The target is a DUF4367 domain-containing protein from Candidatus Aenigmatarchaeota archaeon.

Target sequence: MYYRINKLCGREDYSVKFNGKIDSKIVNKILEVLKDFEVKSKSSDSIWLQKGDKRIFVFFYGEILFTNFTKDEVTSIVNSIVG

Starting minibinder: NEEEKIDFKRFIKTFRKAREYLENTSSYEKKKKVLIKLMRKALDKNLAEFFYDLVLFLIFKYLPDDPVAQEIYENYPSDPKKVVEEILKYLESQ

Backbone model:
């Protein structure tokens, strides 16, 4: 699965765009990799995960937003999900 | 916080619809109108601070070459709600 990491303007925030949808299998892997994050809310098309000031928004159409993460942290997490 | 969870479920539907429209629209004026509507909705509801990071994500993804919006962001790097307020004023003044 291909992905691109884009830094959001002027912040420690990143968007990761995948070349396809994030299906239930990938969601389960995300939740396993990020099991130390609290699931703050779920909807039919997205999940909000949080640990302290670090927030992750998983959009099932194929994008993940990371707030208050370094690029190295984002890269490590995404490689654990898809690698 | 339970209020934030309810706000997230409601706002994320609006966010997703706006994003889908923006992805399928090439017109600057139509993008601007959708983003103005989103900013007004977020500010009218006085959402928690991190929701404005979601709004800013869409602004900078779909209006990426606006130097005035970028300057506003640089002036308030730790206050995403203030950035949204100032960008709204700027876009409405056009």
């Amino acid at each position: 699965m291909y992905y691109r990491i884009n830094k959001l303007c002027g912040r420690e925030d990143y968007s990761v765009k995948f070349n396809g949808k994030i299906d239930s299998k990938i969601v389960n892997k995300i939740l396993e990799v990020l099991k130390d994050f609290e699931v703050k809310s779920k909807s039919s098309d997205s999940i909000w995960l949080q640990k302290g000031d670090k927030r992750i928004f998983v959009f099932f159409y194929g994008e993940i937003l990371f707030t208050n993460f370094t690029k190295d942290e984002v890269t490590s997490i995404v490689n654990s999900i898809v690698g | 916080n339970e209020e934030e969870k309810i706000d997230f479920k409601r706002f994320i539907k609006t966010f997703r619809k706006a994003r889908e429209y923006l992805e399928n629209t090439s017109s600057y004026e139509k993008k601007k109108k959708v983003l103005i509507k989103l900013m007004r909705k977020a500010l009218d509801k006085n959402l928690a601070e991190f929701f404005y990071d979601l709004v800013l994500f869409l602004i900078f993804k779909y209006l990426p070459d606006d130097p005035v919006a970028q300057e506003i962001y640089e002036n308030y790097p730790s206050d995403p709600k203030k950035v949204v307020e100032e960008i709204l004023k700027y876009l409405e003044s056009q």

All structures here are predicted, and each outcome reflects a computed assessment of the modelled interface rather than a measurement.

Round 1 makes the binder mutation Phe50Pro, which scores far above the starting design and becomes the running best. In the binder's third helix, proline lies against target Trp48, Arg55 and Phe57, just as phenylalanine did. The new contacts come from the first helix: binder Glu4 forms a salt bridge with target Lys40, the Lys5 backbone hydrogen-bonds to target Ser41, and Phe8 reaches target Lys42. The small, rigid ring may let that helix settle closer.

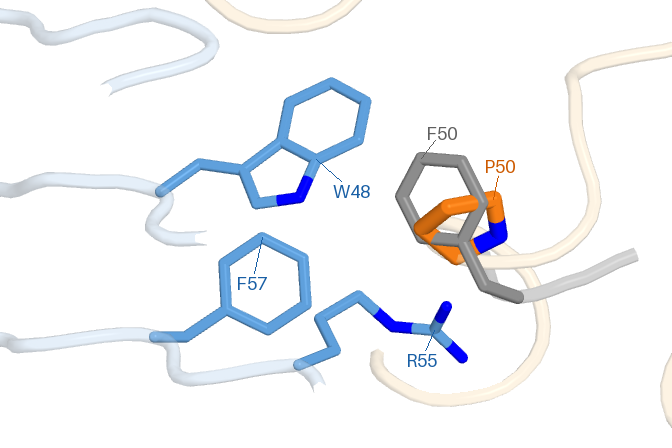
Phe50Pro beside target Trp48, Arg55 and Phe57, with the old side chain in gray, the new one in orange and target residues in blue. The close-ups each come from a single predicted structure, whose polar contacts are dashed; the text counts only contacts that most of the models share.

Round 2 tries Phe15Ile+Leu54Ile, and the score is about level, so the running best stays. Binder residue 15, in the first helix, loses its contact with target Phe59, while Ile54 in the third helix covers target Phe57 and Phe59 as leucine did. The Phe15 ring seems dispensable, at least in this combination.

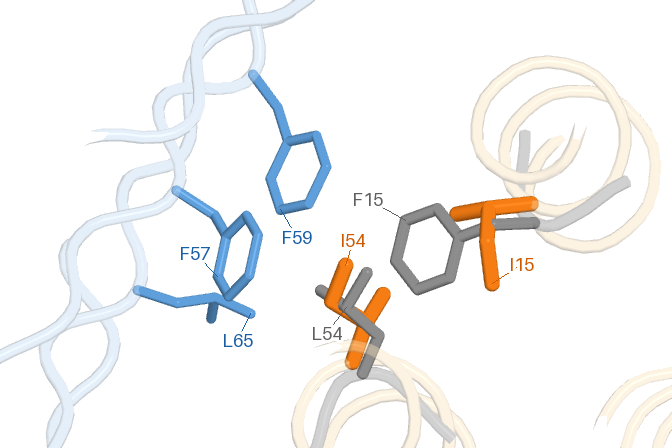
Leu54Ile and Phe15Ile with target Phe57, Phe59 and Leu65.

In round 3, Lys5Asp+Lys61His gives a predicted loss and is dropped. Binder Lys5 rested against target Lys40 and Ser41, whereas the shorter aspartate keeps only a hydrogen bond to Ser41. In the third helix, His61 gives up the salt bridge that lysine made with target Glu63, although binder Arg19 picks one up. Either mutation could be responsible.

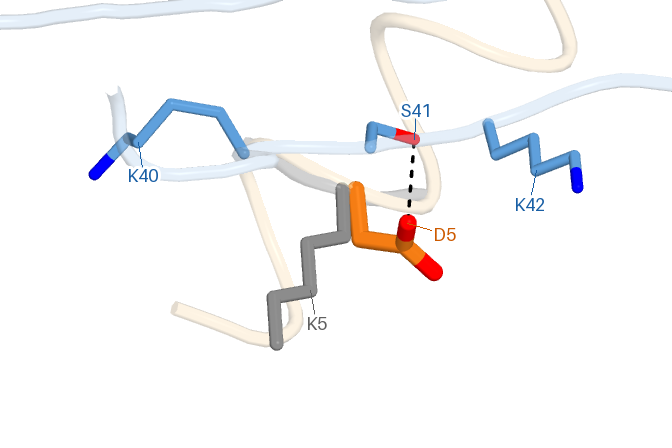
Lys5Asp near target Lys40, Ser41 and Lys42.

With Pro50Met in round 4, the modelled interaction gets much weaker, and proline stays. Methionine touches the same target Trp48, Arg55 and Phe57, but the binder's first helix loses its salt bridge to target Lys40 and its backbone hydrogen bond to Ser41. Both methionine and phenylalanine fare far worse than proline, which suggests that compactness or backbone shape matters more here than hydrophobic bulk.

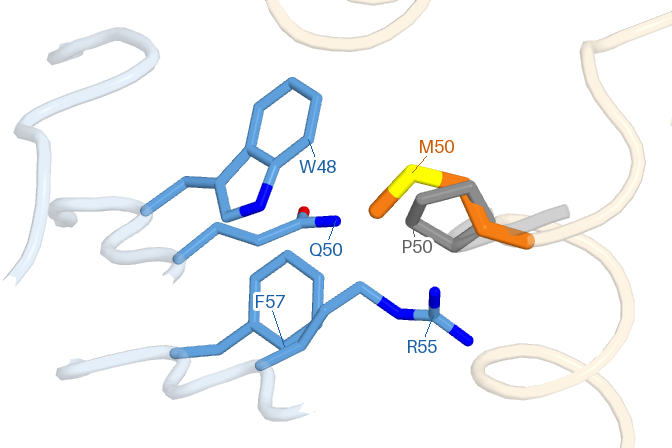
Pro50Met among target Trp48, Gln50, Arg55 and Phe57.

Round 5, Arg16Phe+Val83Ile, is predicted to boost binding, and both mutations enter the running best. Binder Arg16, in the first helix, formed a salt bridge with target Asp45. Phenylalanine trades that for broader packing across target Asp45, Ser46, Phe59 and Tyr61, and nearby binder Arg19 gains a hydrogen bond to Tyr61. Ile83, in the fifth helix, only grazes target Arg11. The new ring is the likelier contributor, though this round does not separate the two.

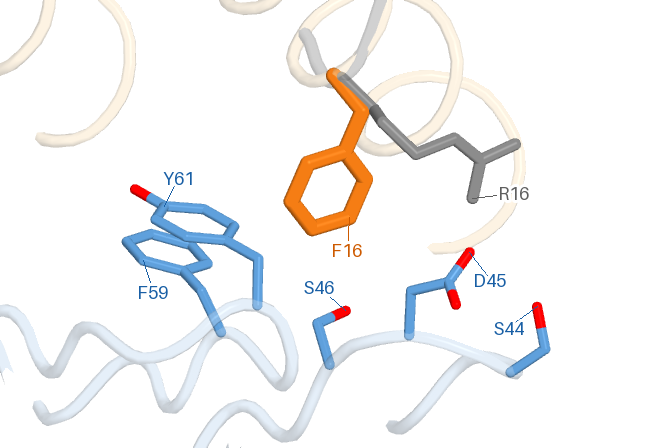
Arg16Phe with target Ser44, Asp45, Ser46, Phe59 and Tyr61.

Round 6 introduces Glu4Lys+Phe57Val, a large predicted loss that is not kept. The complex can no longer be modelled with confidence, so only the old contacts offer clues. Binder Glu4 paired with target Lys40 and lay against Trp48, while binder Phe57, in the third helix, covered target Leu8, Phe59, Glu63 and Leu65. Lysine could repel Lys40 and valine could leave that patch underfilled, but their shares are unknown.

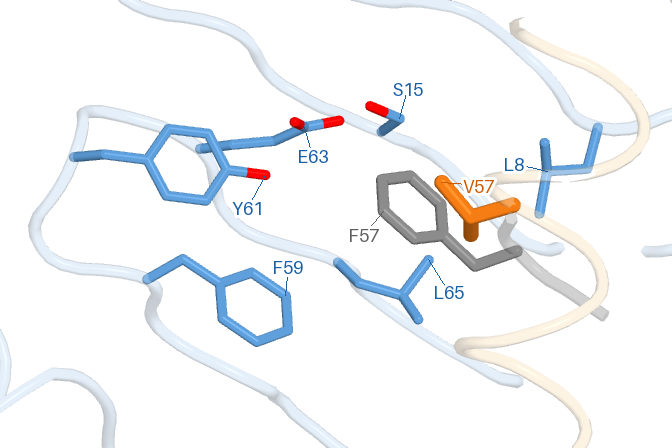
The site of Phe57Val, with target Leu8, Ser15, Phe59, Tyr61, Glu63 and Leu65.

Phe8Gln, in round 7, scores far below the running best and is discarded. The binder's Phe8 ring extended from the first helix onto target Ser41, Lys42, Trp48 and Phe57, whereas glutamine merely brushes Trp48. Binder Glu4 also leaves Trp48, and Lys5 loses its hold on target Ser41. The ring appears to anchor this end of the helix on an aromatic surface that suits a flexible amide poorly.

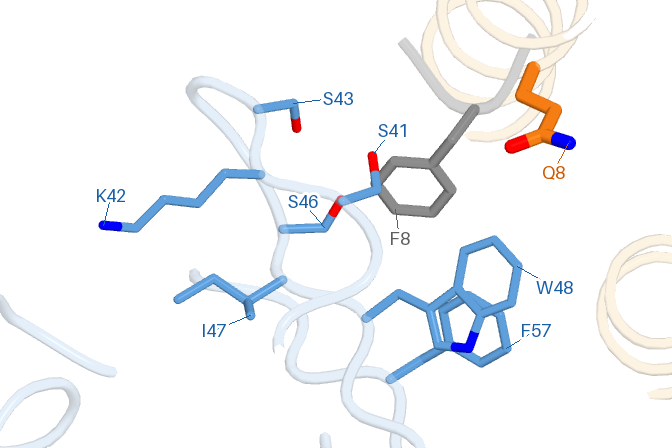
Phe8Gln facing target Ser41, Lys42, Ser43, Ser46, Ile47, Trp48 and Phe57.

Round 8 combines Phe16Arg+Arg19Tyr and is predicted to diminish binding sharply, so neither is adopted. Binder Arg16 restores the salt bridge to target Asp45 but abandons Ser46, Phe59 and Tyr61. One turn along, Tyr19 lies against target Tyr61 and Glu63, hydrogen-bonding to Glu63 where arginine bonded to Tyr61. These polar contacts apparently cannot replace the ring at 16, although Tyr19 may carry a cost of its own.

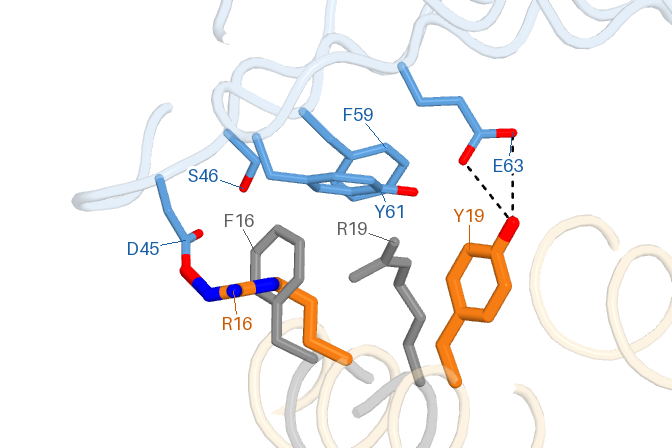
Phe16Arg and Arg19Tyr with target Asp45, Ser46, Phe59, Tyr61 and Glu63.

Round 9 makes Phe16Lys alone, and the result is a large predicted loss, leaving Phe16 in place. Lysine forms a salt bridge with target Asp45 but none of the ring's packing, and binder Arg19 loses its hydrogen bond to target Tyr61. This single mutation shows that position 16 matters in itself. Covering the target's aromatic residues seems worth more than pairing with a loop aspartate that water can probably satisfy.

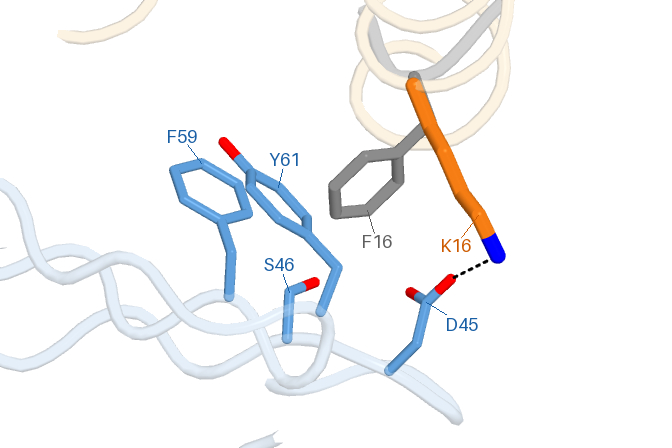
Phe16Lys next to target Asp45, Ser46, Phe59 and Tyr61.

In round 10, Phe60Asn makes the modelled interaction stronger and joins the running best. Binder Phe60, in the third helix, touched only target Cys9. Asparagine sits against both Leu8 and Cys9 and hydrogen-bonds to the Cys9 backbone. A loop can expose backbone groups that a short amide can satisfy and a phenyl ring cannot. That plausibly explains the gain, which comes even though binder Tyr73 loses contact with target Arg11.

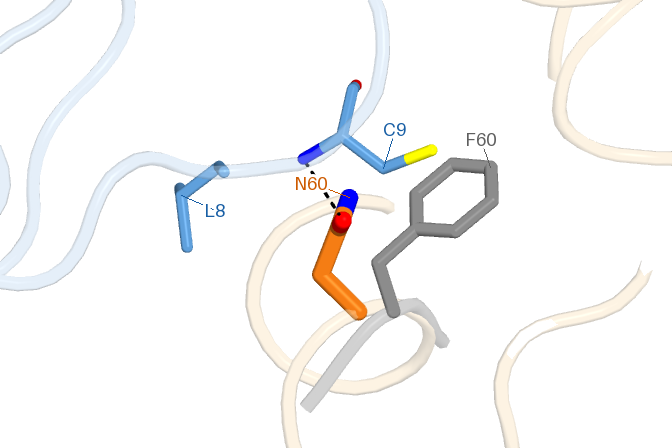
Phe60Asn against target Leu8 and Cys9.

Asp53Asn, in round 11, leaves predicted binding essentially unchanged and is not carried forward. Binder Asp53, in the third helix, formed salt bridges with target Arg11 and Arg55 but also sat near the negative Asp13. Asparagine keeps a hydrogen bond to Arg55 and the contact with target Thr67. The lost attraction and the relieved repulsion may roughly cancel.

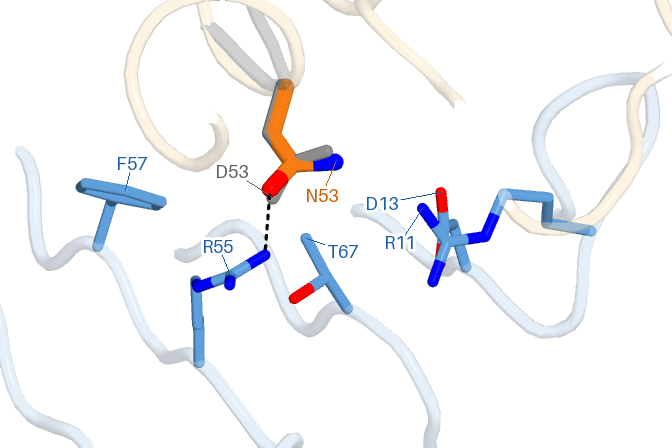
Asp53Asn among target Arg11, Asp13, Arg55, Phe57 and Thr67.

Round 12 tries Tyr73Ile, which scores about the same as the running best, so tyrosine remains. From the binder's fourth helix, Tyr73 lay against target Cys9 and Gly10. Isoleucine retains only Cys9, which binder Glu74 now also touches. This edge of the interface seems not to need an aromatic ring.

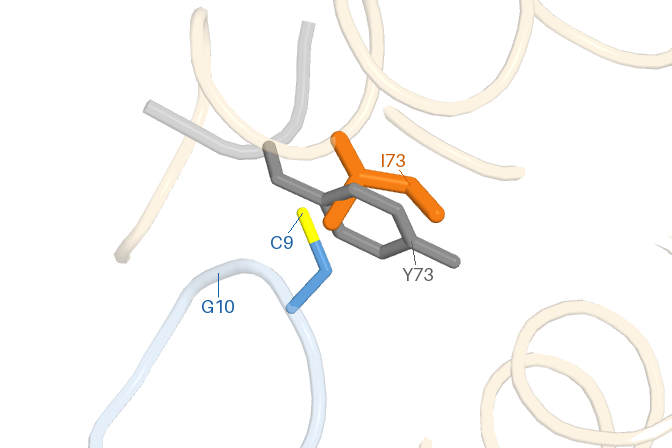
Tyr73Ile beside target Cys9 and Gly10.

Leu54Ala, in round 13, is predicted to diminish binding greatly and is set aside. Binder Leu54 spanned target Phe57 and Phe59, but alanine reaches only Phe57. Binder Lys5 also loses its backbone hydrogen bond to target Ser41, and Asp53 leaves target Thr67. Since isoleucine was tolerated in round 2, the position probably needs enough aliphatic bulk to cover both rings.

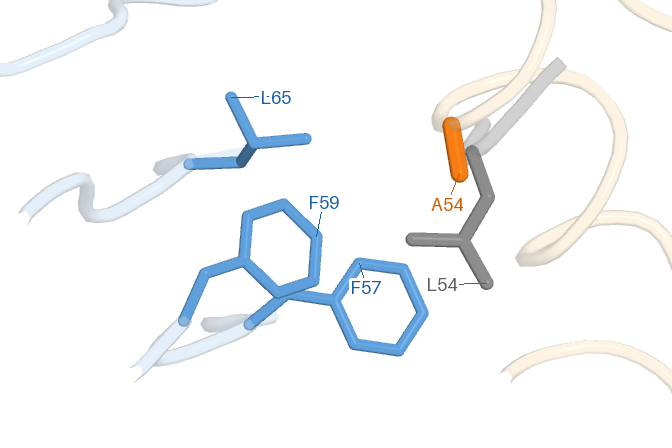
Leu54Ala with target Phe57, Phe59 and Leu65.

Round 14 brings Ile12Met+Tyr52His, with no clear predicted change, and the running best stands. Binder Ile12, in the first helix, made only glancing contact with target Ser43, Ser46 and Phe59, while methionine settles more firmly on Ser43 and Phe59. Binder residue 52 has no lasting target contact in either form. The contacts do not explain why the extra packing brings no benefit.

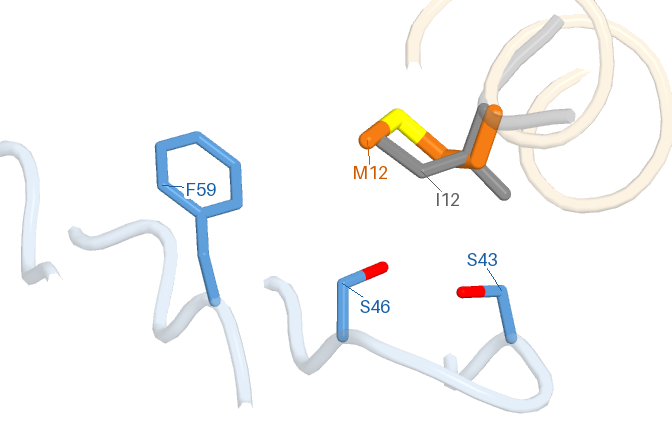
Ile12Met near target Ser43, Ser46 and Phe59.

In round 15, Phe57Tyr+Tyr73Ile scores below the running best and is dropped. Binder Tyr57 gains a hydrogen bond to target Glu63 and still touches Leu65, but loses the contacts that phenylalanine made with Ser15 and Phe59. Binder Ile73 only skims target Cys9 and Gly10. Because Tyr73Ile alone was neutral, suspicion falls on Tyr57, whose hydroxyl may draw the ring away from its hydrophobic partners.

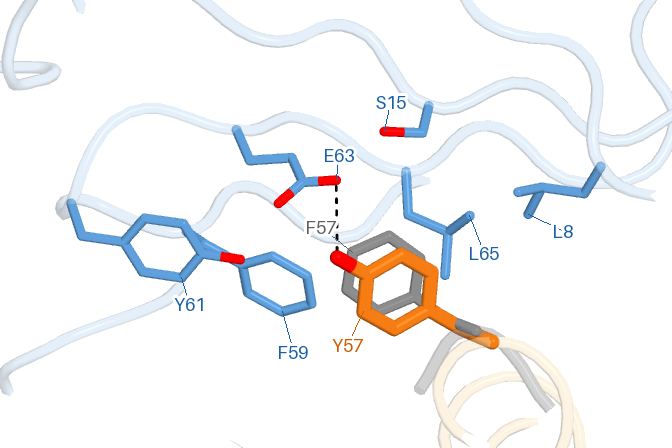
Phe57Tyr with target Leu8, Ser15, Phe59, Tyr61, Glu63 and Leu65.

With Phe8Gln+Glu20Lys in round 16, the modelled interaction gets far weaker, and neither mutation is kept. Binder Gln8 holds none of the ring's contacts with target Ser41, Lys42, Trp48 and Phe57, and binder Glu4 and Lys5 lose contacts too. Binder residue 20 stays clear of the target before and after, so position 8 is the likely cause, as in round 7.

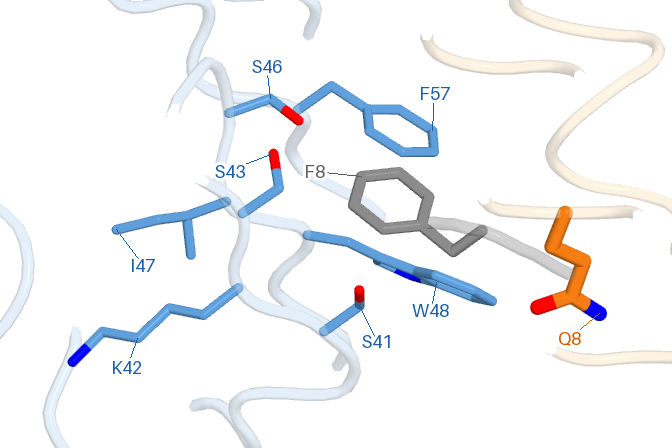
Phe8Gln at the target surface formed by Ser41, Lys42, Ser43, Ser46, Ile47, Trp48 and Phe57.

Round 17 applies Phe8Gln alone, now alongside Asn60, and gives a large predicted loss, so Phe8 stays. Glutamine again makes no stable target contact. Binder Glu4 comes away from target Trp48, and Lys5 from target Lys40 and Ser41. The loss therefore does not require Glu20Lys, and the gain at position 60 does not make the ring expendable.

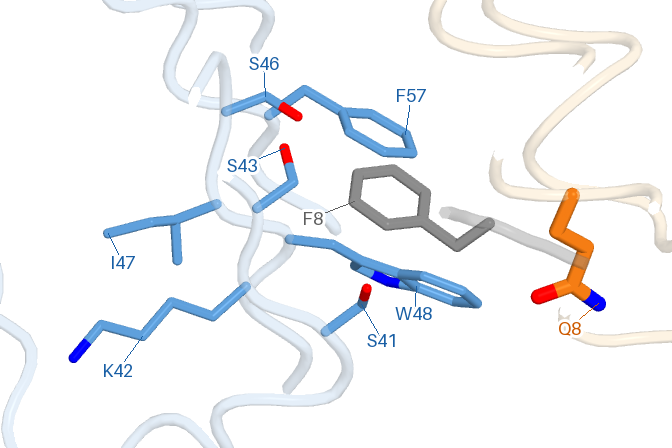
Phe8Gln shown with target Ser41, Lys42, Ser43, Ser46, Ile47, Trp48 and Phe57.

The best design overall is the one from round 10, carrying Arg16Phe+Phe50Pro+Phe60Asn+Val83Ile. It scores far above the starting design, and its interface is predicted with confidence.

Final sequence: NEEEKIDFKRFIKTFFKAREYLENTSSYEKKKKVLIKLMRKALDKNLAEPFYDLVLFLINKYLPDDPVAQEIYENYPSDPKKIVEEILKYLESQ

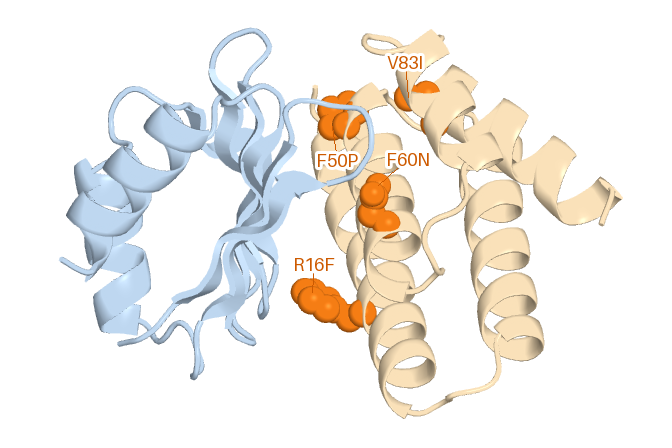
The final complex, with the target in pale blue, the binder in pale orange and the side chains that differ from the start as orange spheres.

The predictions favor a binder whose first and third helices cover the aromatic face formed by the target's Trp48, Phe57 and Phe59 strand residues and neighboring Tyr61. On the binder, that means phenylalanine at 8 and 16, a leucine-sized aliphatic side chain at 54, and compact proline at 50. Phenylalanine also looks preferable at binder position 57, over target Phe59 and Leu65, although both replacements came with a second mutation.

At the rim, the models favor asparagine at binder position 60, bonding to the target's Cys9 backbone. They also favor keeping binder Lys5 against target Ser41, since its backbone hydrogen bond disappears in several of the large predicted losses. Binder positions 12, 15, 52, 53 and 73 appear to tolerate the replacements tried.

The changes to avoid are glutamine at 8, a positive side chain at 16, phenylalanine or methionine at 50, and alanine at 54. Glu4Lys+Phe57Val and Lys5Asp+Lys61His are also disfavored as pairs. Where a binder side chain covers the target's aromatic face, the predictions favor keeping that packing over trading it for a salt bridge or hydrogen bond.